Minibinder variants against a PTS EIIB type-3 domain-containing protein from Alicyclobacillaceae

Target sequence: MNRNIVLVCSFGLSTSLLVNSMETAAKEAGAQVRIRAIGSNEVPDVVDETDVFLIAPQVRYLLNGIAAHGLPAGVIEGRAYALADGRAALHQALSLLEQGV

Starting binder: MTIEEIFEIGRERRPEFAEKDEEAEEEGEEAFEEFAEEIRNASDEDFDEVDDRAFEEFTRIFGSEIIADFMLELIYYYINQQ

This is the structural model for those sequences.
Amino acid sequence: MNRNIVLVCSFGLSTSLLVNSMETAAKEAGAQVRIRAIGSNEVPDVVDETDVFLIAPQVRYLLNGIAAHGLPAGVIEGRAYALADGRAALHQALSLLEQGV
Amino acid sequence: MTIEEIFEIGRERRPEFAEKDEEAEEEGEEAFEEFAEEIRNASDEDFDEVDDRAFEEFTRIFGSEIIADFMLELIYYYINQQ
């Protein structure tokens, strides 16, 4: 039942703040999601368990390669990533999921 | 949190960051302070320009786009600590 949102990043430090903020937003909204962050080299390992990818701005060049797996994917808006705006990032992920259905 | 503390976190998380010479680290700390303030205060309209300038400057200072991306990651973490 939970939809798996996977954030793709290089380092994971600031991304963990965004994941935490997204989890708070999901709880507030009653959204049934699992949110995790991975490094760019881990994408092949998680494709079969991922519903949507969000891509950190620093690795935006990966968008086409990740999207080639056939799953919804989008680059996180730069300011939303920088400010750990979990509501904006969650909204983006859910919008992508609706479009890919 | 101080800039010295955030750089200590950076050195712990990424050994390549710890390999830089002292002059690059001093210049990097000065640029970090400047761009952290600019990024924190950037409007939606200005953010991309400020972020791009920070990336370009860290690339110049450290000679590595990978380290420049990491410096931006540290800035984002820092500004969210208040």
């Amino acid at each position: 039942m939970n939809r798996n949102i996977v954030l793709v990043c290089s380092f994971g430090l600031s991304t963990s703040l965004l994941v935490n903020s997204m989890e708070t937003a999901a709880k507030e909204a009653g959204a049934q999601v699992r949110i995790r962050a991975i490094g760019s080299n881990e994408v092949p390992d998680v494709v079969d368990e991922t519903d949507v990818f969000l891509i950190a701005p620093q690795v935006r060049y990966l968008l086409n390669g990740i999207a080639a797996h056939g799953l919804p994917a989008g680059v996180i808006e730069g300011r939303a990533y920088a400010l750990a705006d979990g509501r904006a990032a969650l909204h983006q992920a859910l919008s992508l999921l609706e479009q890919g259905v | 949190m101080t800039i010295e503390e955030i750089f200590e976190i950076g050195r712990e998380r990424r050994p390549e960051f710890a390999e830089k010479d002292e002059e690059a680290e001093e210049e990097g700390e000065e640029a970090f302070e400047e761009f952290a303030e600019e990024i924190r205060n950037a409007s939606d309209e200005d953010f991309d320009e400020v972020d791009d300038r920070a990336f370009e400057e860290f690339t110049r200072i450290f000679g590595s786009e990978i380290i420049a991306d990491f410096m931006l990651e540290l800035i984002y973490y820092y500004i969210n600590q208040q």

All structures, and all judgments of whether binding rose, fell or held, were computed rather than measured.

The first variant changed the starting binder, the initial template, from D to I at position 69 and Y to K at position 77. D69 had rested against target F11 and Q58, and Y77 against target L13 and L17. Predicted binding weakened. I69 kept both contacts, but K77 only grazed the target, and binder E73 lost some contacts. Charged lysine probably covered the leucines poorly.

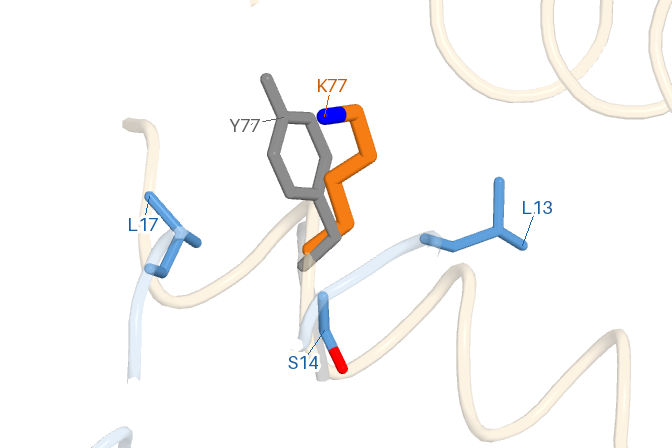
Y to K at position 77 beside target L13, S14 and L17, with the old side chain gray, the new one orange and the target blue. Dashes in these pictures mark polar contacts in a single prediction; the text follows the consensus of the predictions, so the two can differ.

Next came A to K at position 42 and L to I at position 74. The A42 backbone had hydrogen-bonded to target R79, while L74 had brushed target L13. The pair produced much looser predicted binding than the template. No reliable placement emerged, but lysine may have repelled R79, or branched isoleucine strained its helix.

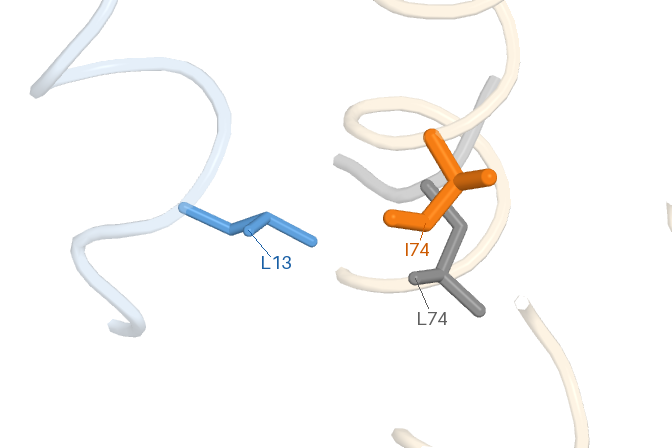
L to I at position 74 near target L13, overlaid on the template's pose.

Another variant combined L to D at position 74 with I to Q at position 79, replacing residues that had skimmed target L13 and target A82 and L83, respectively. This strongly disfavored modelled binding. The pose was uncertain; two polar replacements may have disturbed the binder's own hydrophobic packing.

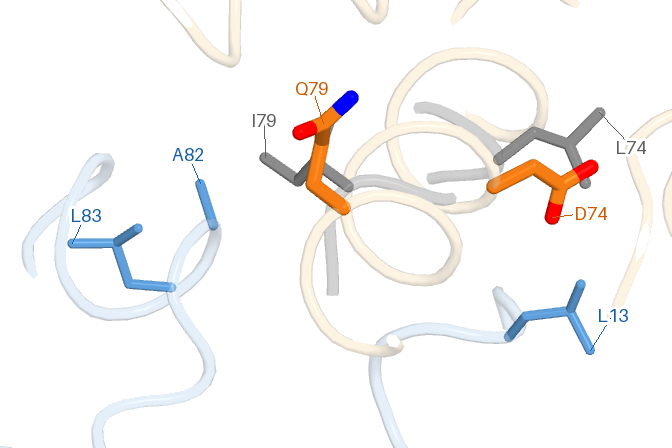
L to D at position 74 and I to Q at position 79, with target L13, A82 and L83.

I to A at position 66, which had grazed target F11, accompanied Y to M at position 77, over target L13 and L17. The substitutions compromised predicted affinity. No dependable pose resulted, though flexible methionine, like lysine, may have been a poor stand-in for the ring.

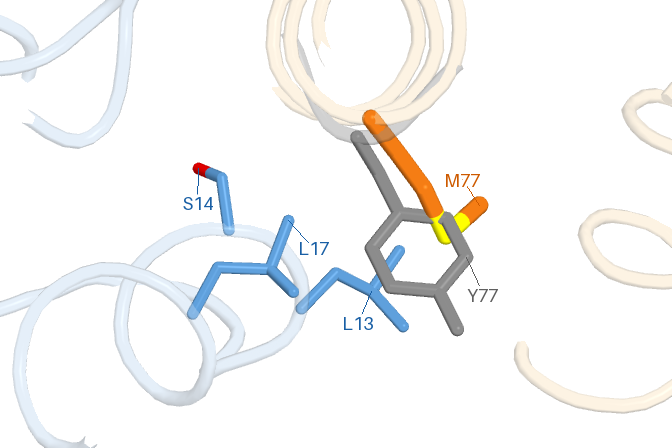
Y to M at position 77, with target L13, S14 and L17.

F to L at position 47 came with Q to T at position 81. F47 had lain against target G78, R79 and A82, and Q81 had brushed target L17. Predicted binding fell sharply. The binder could not be placed with confidence, perhaps because leucine fitted that patch less well than phenylalanine.

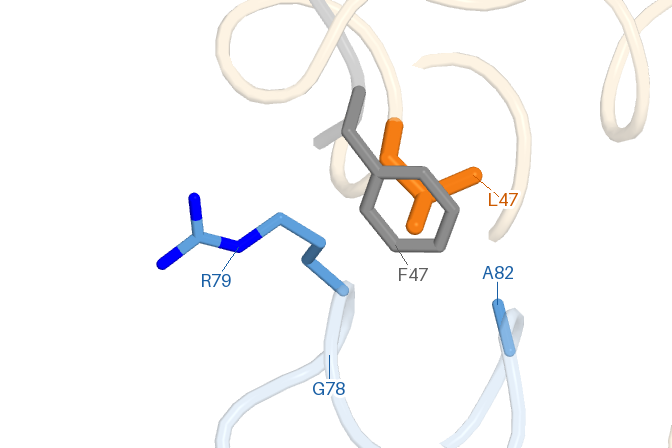
F to L at position 47, with target G78, R79 and A82.

S to D at position 43 and I to R at position 66 replaced residues in slight contact with target R79 and F11, respectively. Together they gave much tighter predicted binding, and this variant became the template. Both new residues remained peripheral. Binder N80 gained contact with target L17, while binder D48 approached the like-charged target E77. Aspartate might have attracted R79, but the contacts did not explain so large a gain.

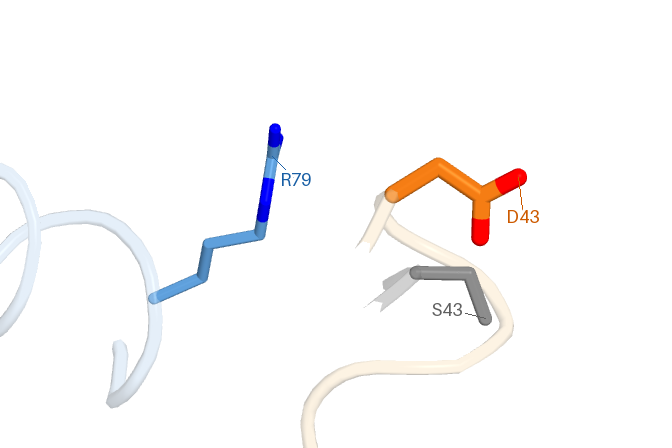
S to D at position 43, with target R79.

F to D at position 47, on the target's G78, R79 and A82 patch, was paired with L to F at position 74, near target L13. The changes heavily disfavored computed binding. No trustworthy pose was found; aspartate presumably sacrificed nonpolar cover, and phenylalanine may have crowded position 74.

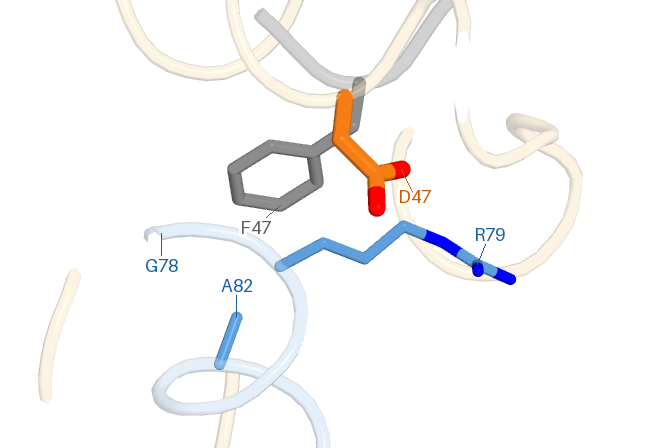
F to D at position 47 beside target G78, R79 and A82, overlaid on the template's pose.

The next variant carried A to Y at position 42, whose backbone had bonded to target R79, and Q to Y at position 81, at the edge of target L17. Predicted affinity suffered greatly. Binder Y42 leaned on R79 without the hydrogen bond, and binder Y81 stayed marginal. The backbones of binder E73 and Y77 lost bonds to target S14, suggesting that added bulk had shifted the binder.

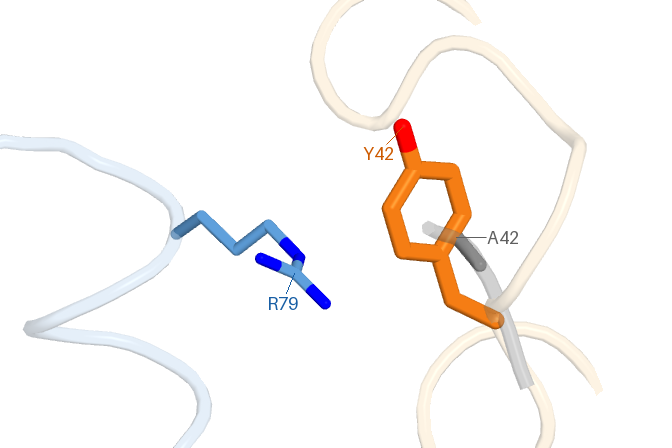
A to Y at position 42, with target R79.

E to P at position 73 was combined with I to V at position 79, near target A82 and L83. E73 had touched target F11 and hydrogen-bonded to target L13, S14, Q58 and Y81. Modelled binding was far weaker. The pose was unresolved, but proline could not supply those side-chain bonds and probably distorted the helix.

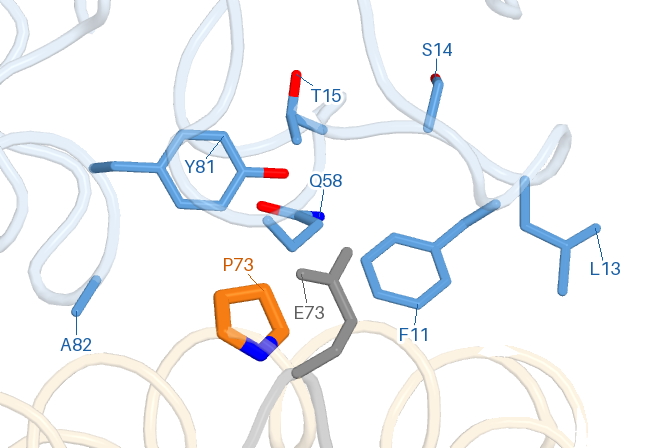
E to P at position 73, with target F11, L13, S14, Q58 and Y81.

A to E at position 42 and F to W at position 47 altered both of those contacts with target R79, the backbone bond and the ring. Predicted binding was much looser. W47 still covered target G78, R79 and A82, but E42 lost the hydrogen bond and formed no salt bridge. The same two bonds to target S14 disappeared, so larger side chains may again have displaced the binder.

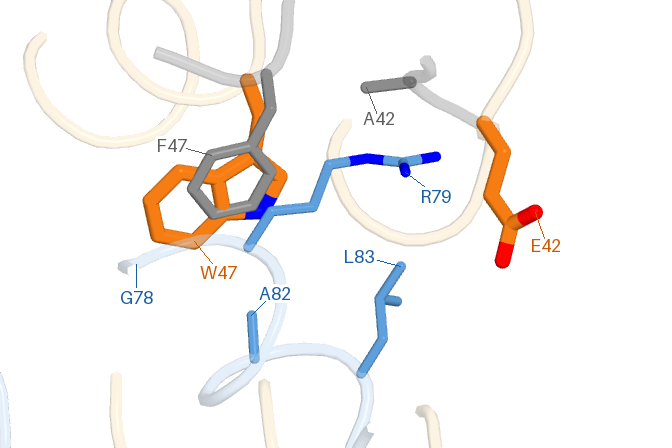
F to W at position 47 and A to E at position 42, with target G78, R79, A82 and L83.

F to Y at position 47, beside target G78, R79 and A82, came with E to A at position 73, the hydrogen-bonding hub at target L13, S14, Q58 and Y81. This strongly disfavored predicted binding. No firm placement emerged. Losing the carboxylate was a likely cause, although the added hydroxyl could have contributed.

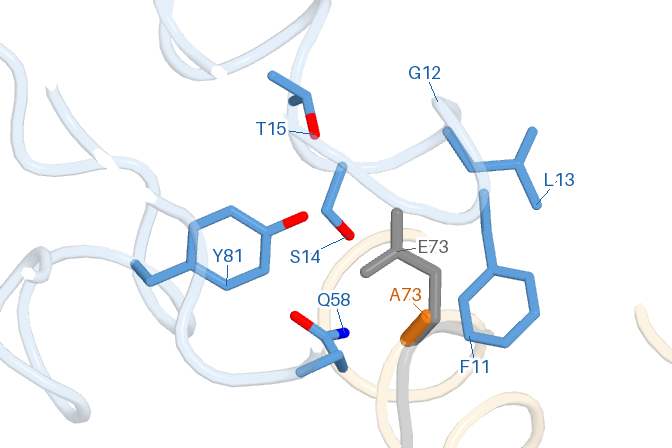
E to A at position 73 near target L13, S14, Q58 and Y81, overlaid on the template's pose.

D to S at position 44 and F to Y at position 70 followed. D44 had formed a salt bridge with target R79, and F70 had rested on target F11. The pair boosted predicted affinity and was carried into the template. S44 gave up the salt bridge, while Y70 kept the aromatic contact. Binder D48 no longer sat near target E77, possibly easing repulsion, but that also occurred in poorer variants, so the reason remained unclear.

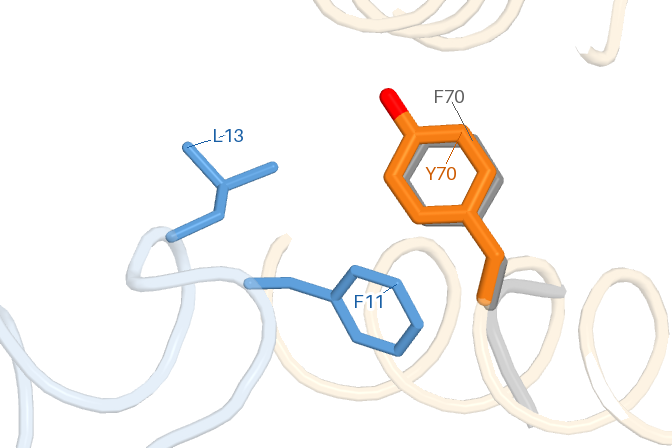
F to Y at position 70, with target F11 and L13.

E to R at position 30, which had no stable target contact, joined E to D at position 73, the hub. Computed binding weakened. R30 made no lasting contact either. D73 held target L13 and S14 but lost the bonds to target Q58 and Y81, probably because aspartate is one carbon shorter. Binder R14, F17 and D69 also left target F11.

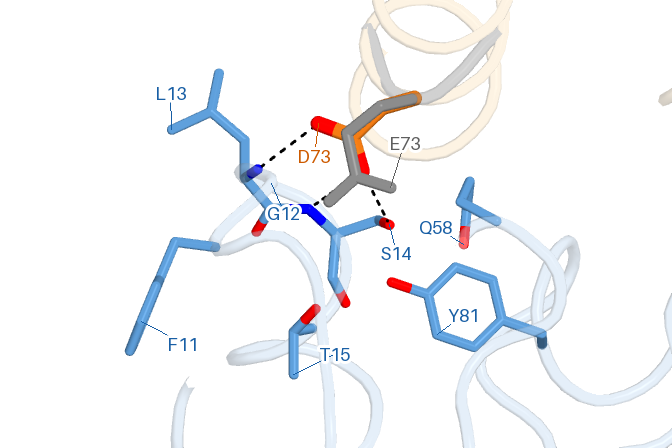
E to D at position 73, with target F11, L13, S14, Q58 and Y81.

E to D at position 73 was then paired with D to G at position 43, which had grazed target R79. Predicted binding was looser than the template's. G43 stayed peripheral, and D73 again appeared too short for target Q58 and Y81.

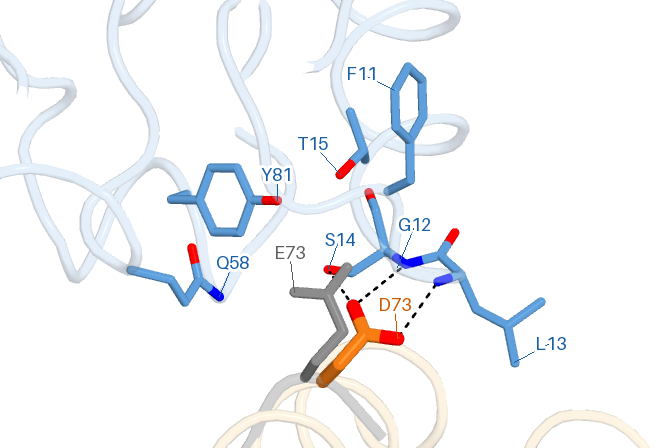
E to D at position 73, with target G12, L13, S14, Q58 and Y81.

E to M at position 29, away from steady target contact, also accompanied E to D at position 73. This disfavored modelled binding. M29 gained no contact, and D73 missed the same two partners. Similar losses with different companions pointed to the shortened side chain.

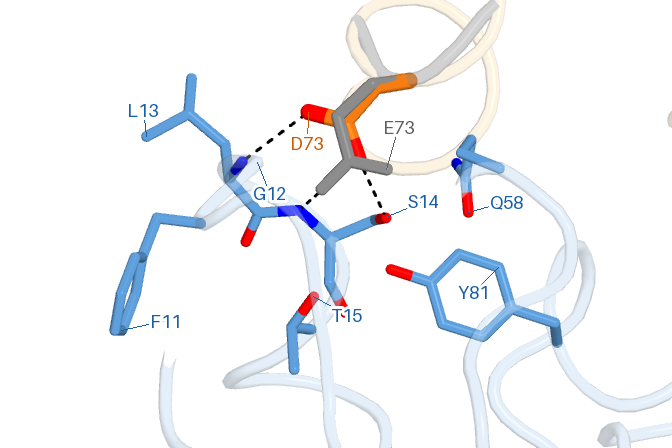
E to D at position 73, with target L13, S14, Q58 and Y81.

I to L at position 9, which had brushed target L13, came with E to A at position 33, which had no stable contact. The substitutions left predicted affinity about the same, and the template was kept. L9 settled against L13 and A33 stayed clear, so the extra hydrophobic contact apparently added little.

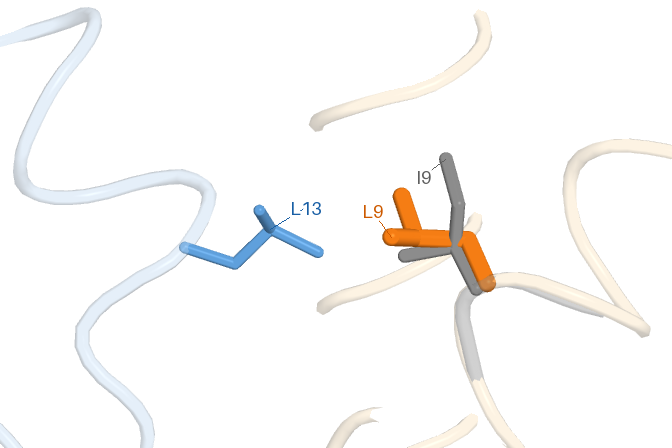
I to L at position 9, with target L13.

The best design carried S to D at position 43, D to S at position 44, I to R at position 66 and F to Y at position 70. Its interface was modelled confidently, with predicted binding far above the start.

Final binder: MTIEEIFEIGRERRPEFAEKDEEAEEEGEEAFEEFAEEIRNADSEDFDEVDDRAFEEFTRIFGSERIADYMLELIYYYINQQ

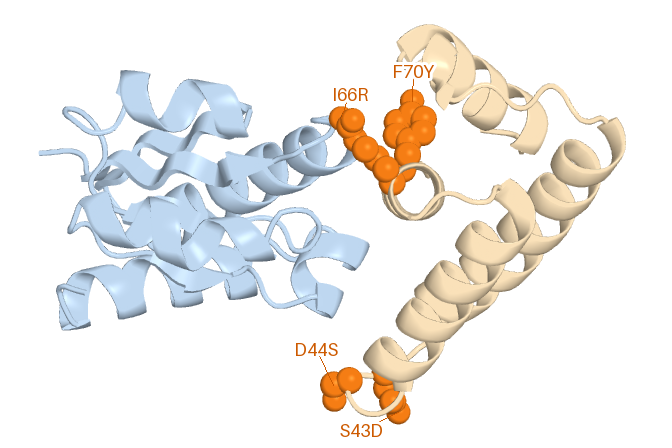
The final complex, with the target pale blue, the binder pale orange and the changed side chains as orange spheres.

The predictions favored glutamate at binder position 73, long enough to link the backbone of target L13 and S14 with target Q58 and Y81. They favored phenylalanine at 47 against target G78, R79 and A82, alanine at 42 with its backbone bonded to target R79, and tyrosine at 77 over target L13 and L17. Binder R13, R14, F17, D69 and Y70 surrounded target F11, while binder Y76 and N80 held target A82, though most of these were never varied. D43 with R66, and S44 with Y70, were favored only as pairs, and the salt bridge to target R79 was dispensable. The predictions argued against shortening E73, enlarging A42, or replacing F47, L74, Y77 or I79, although no such substitution was tested alone.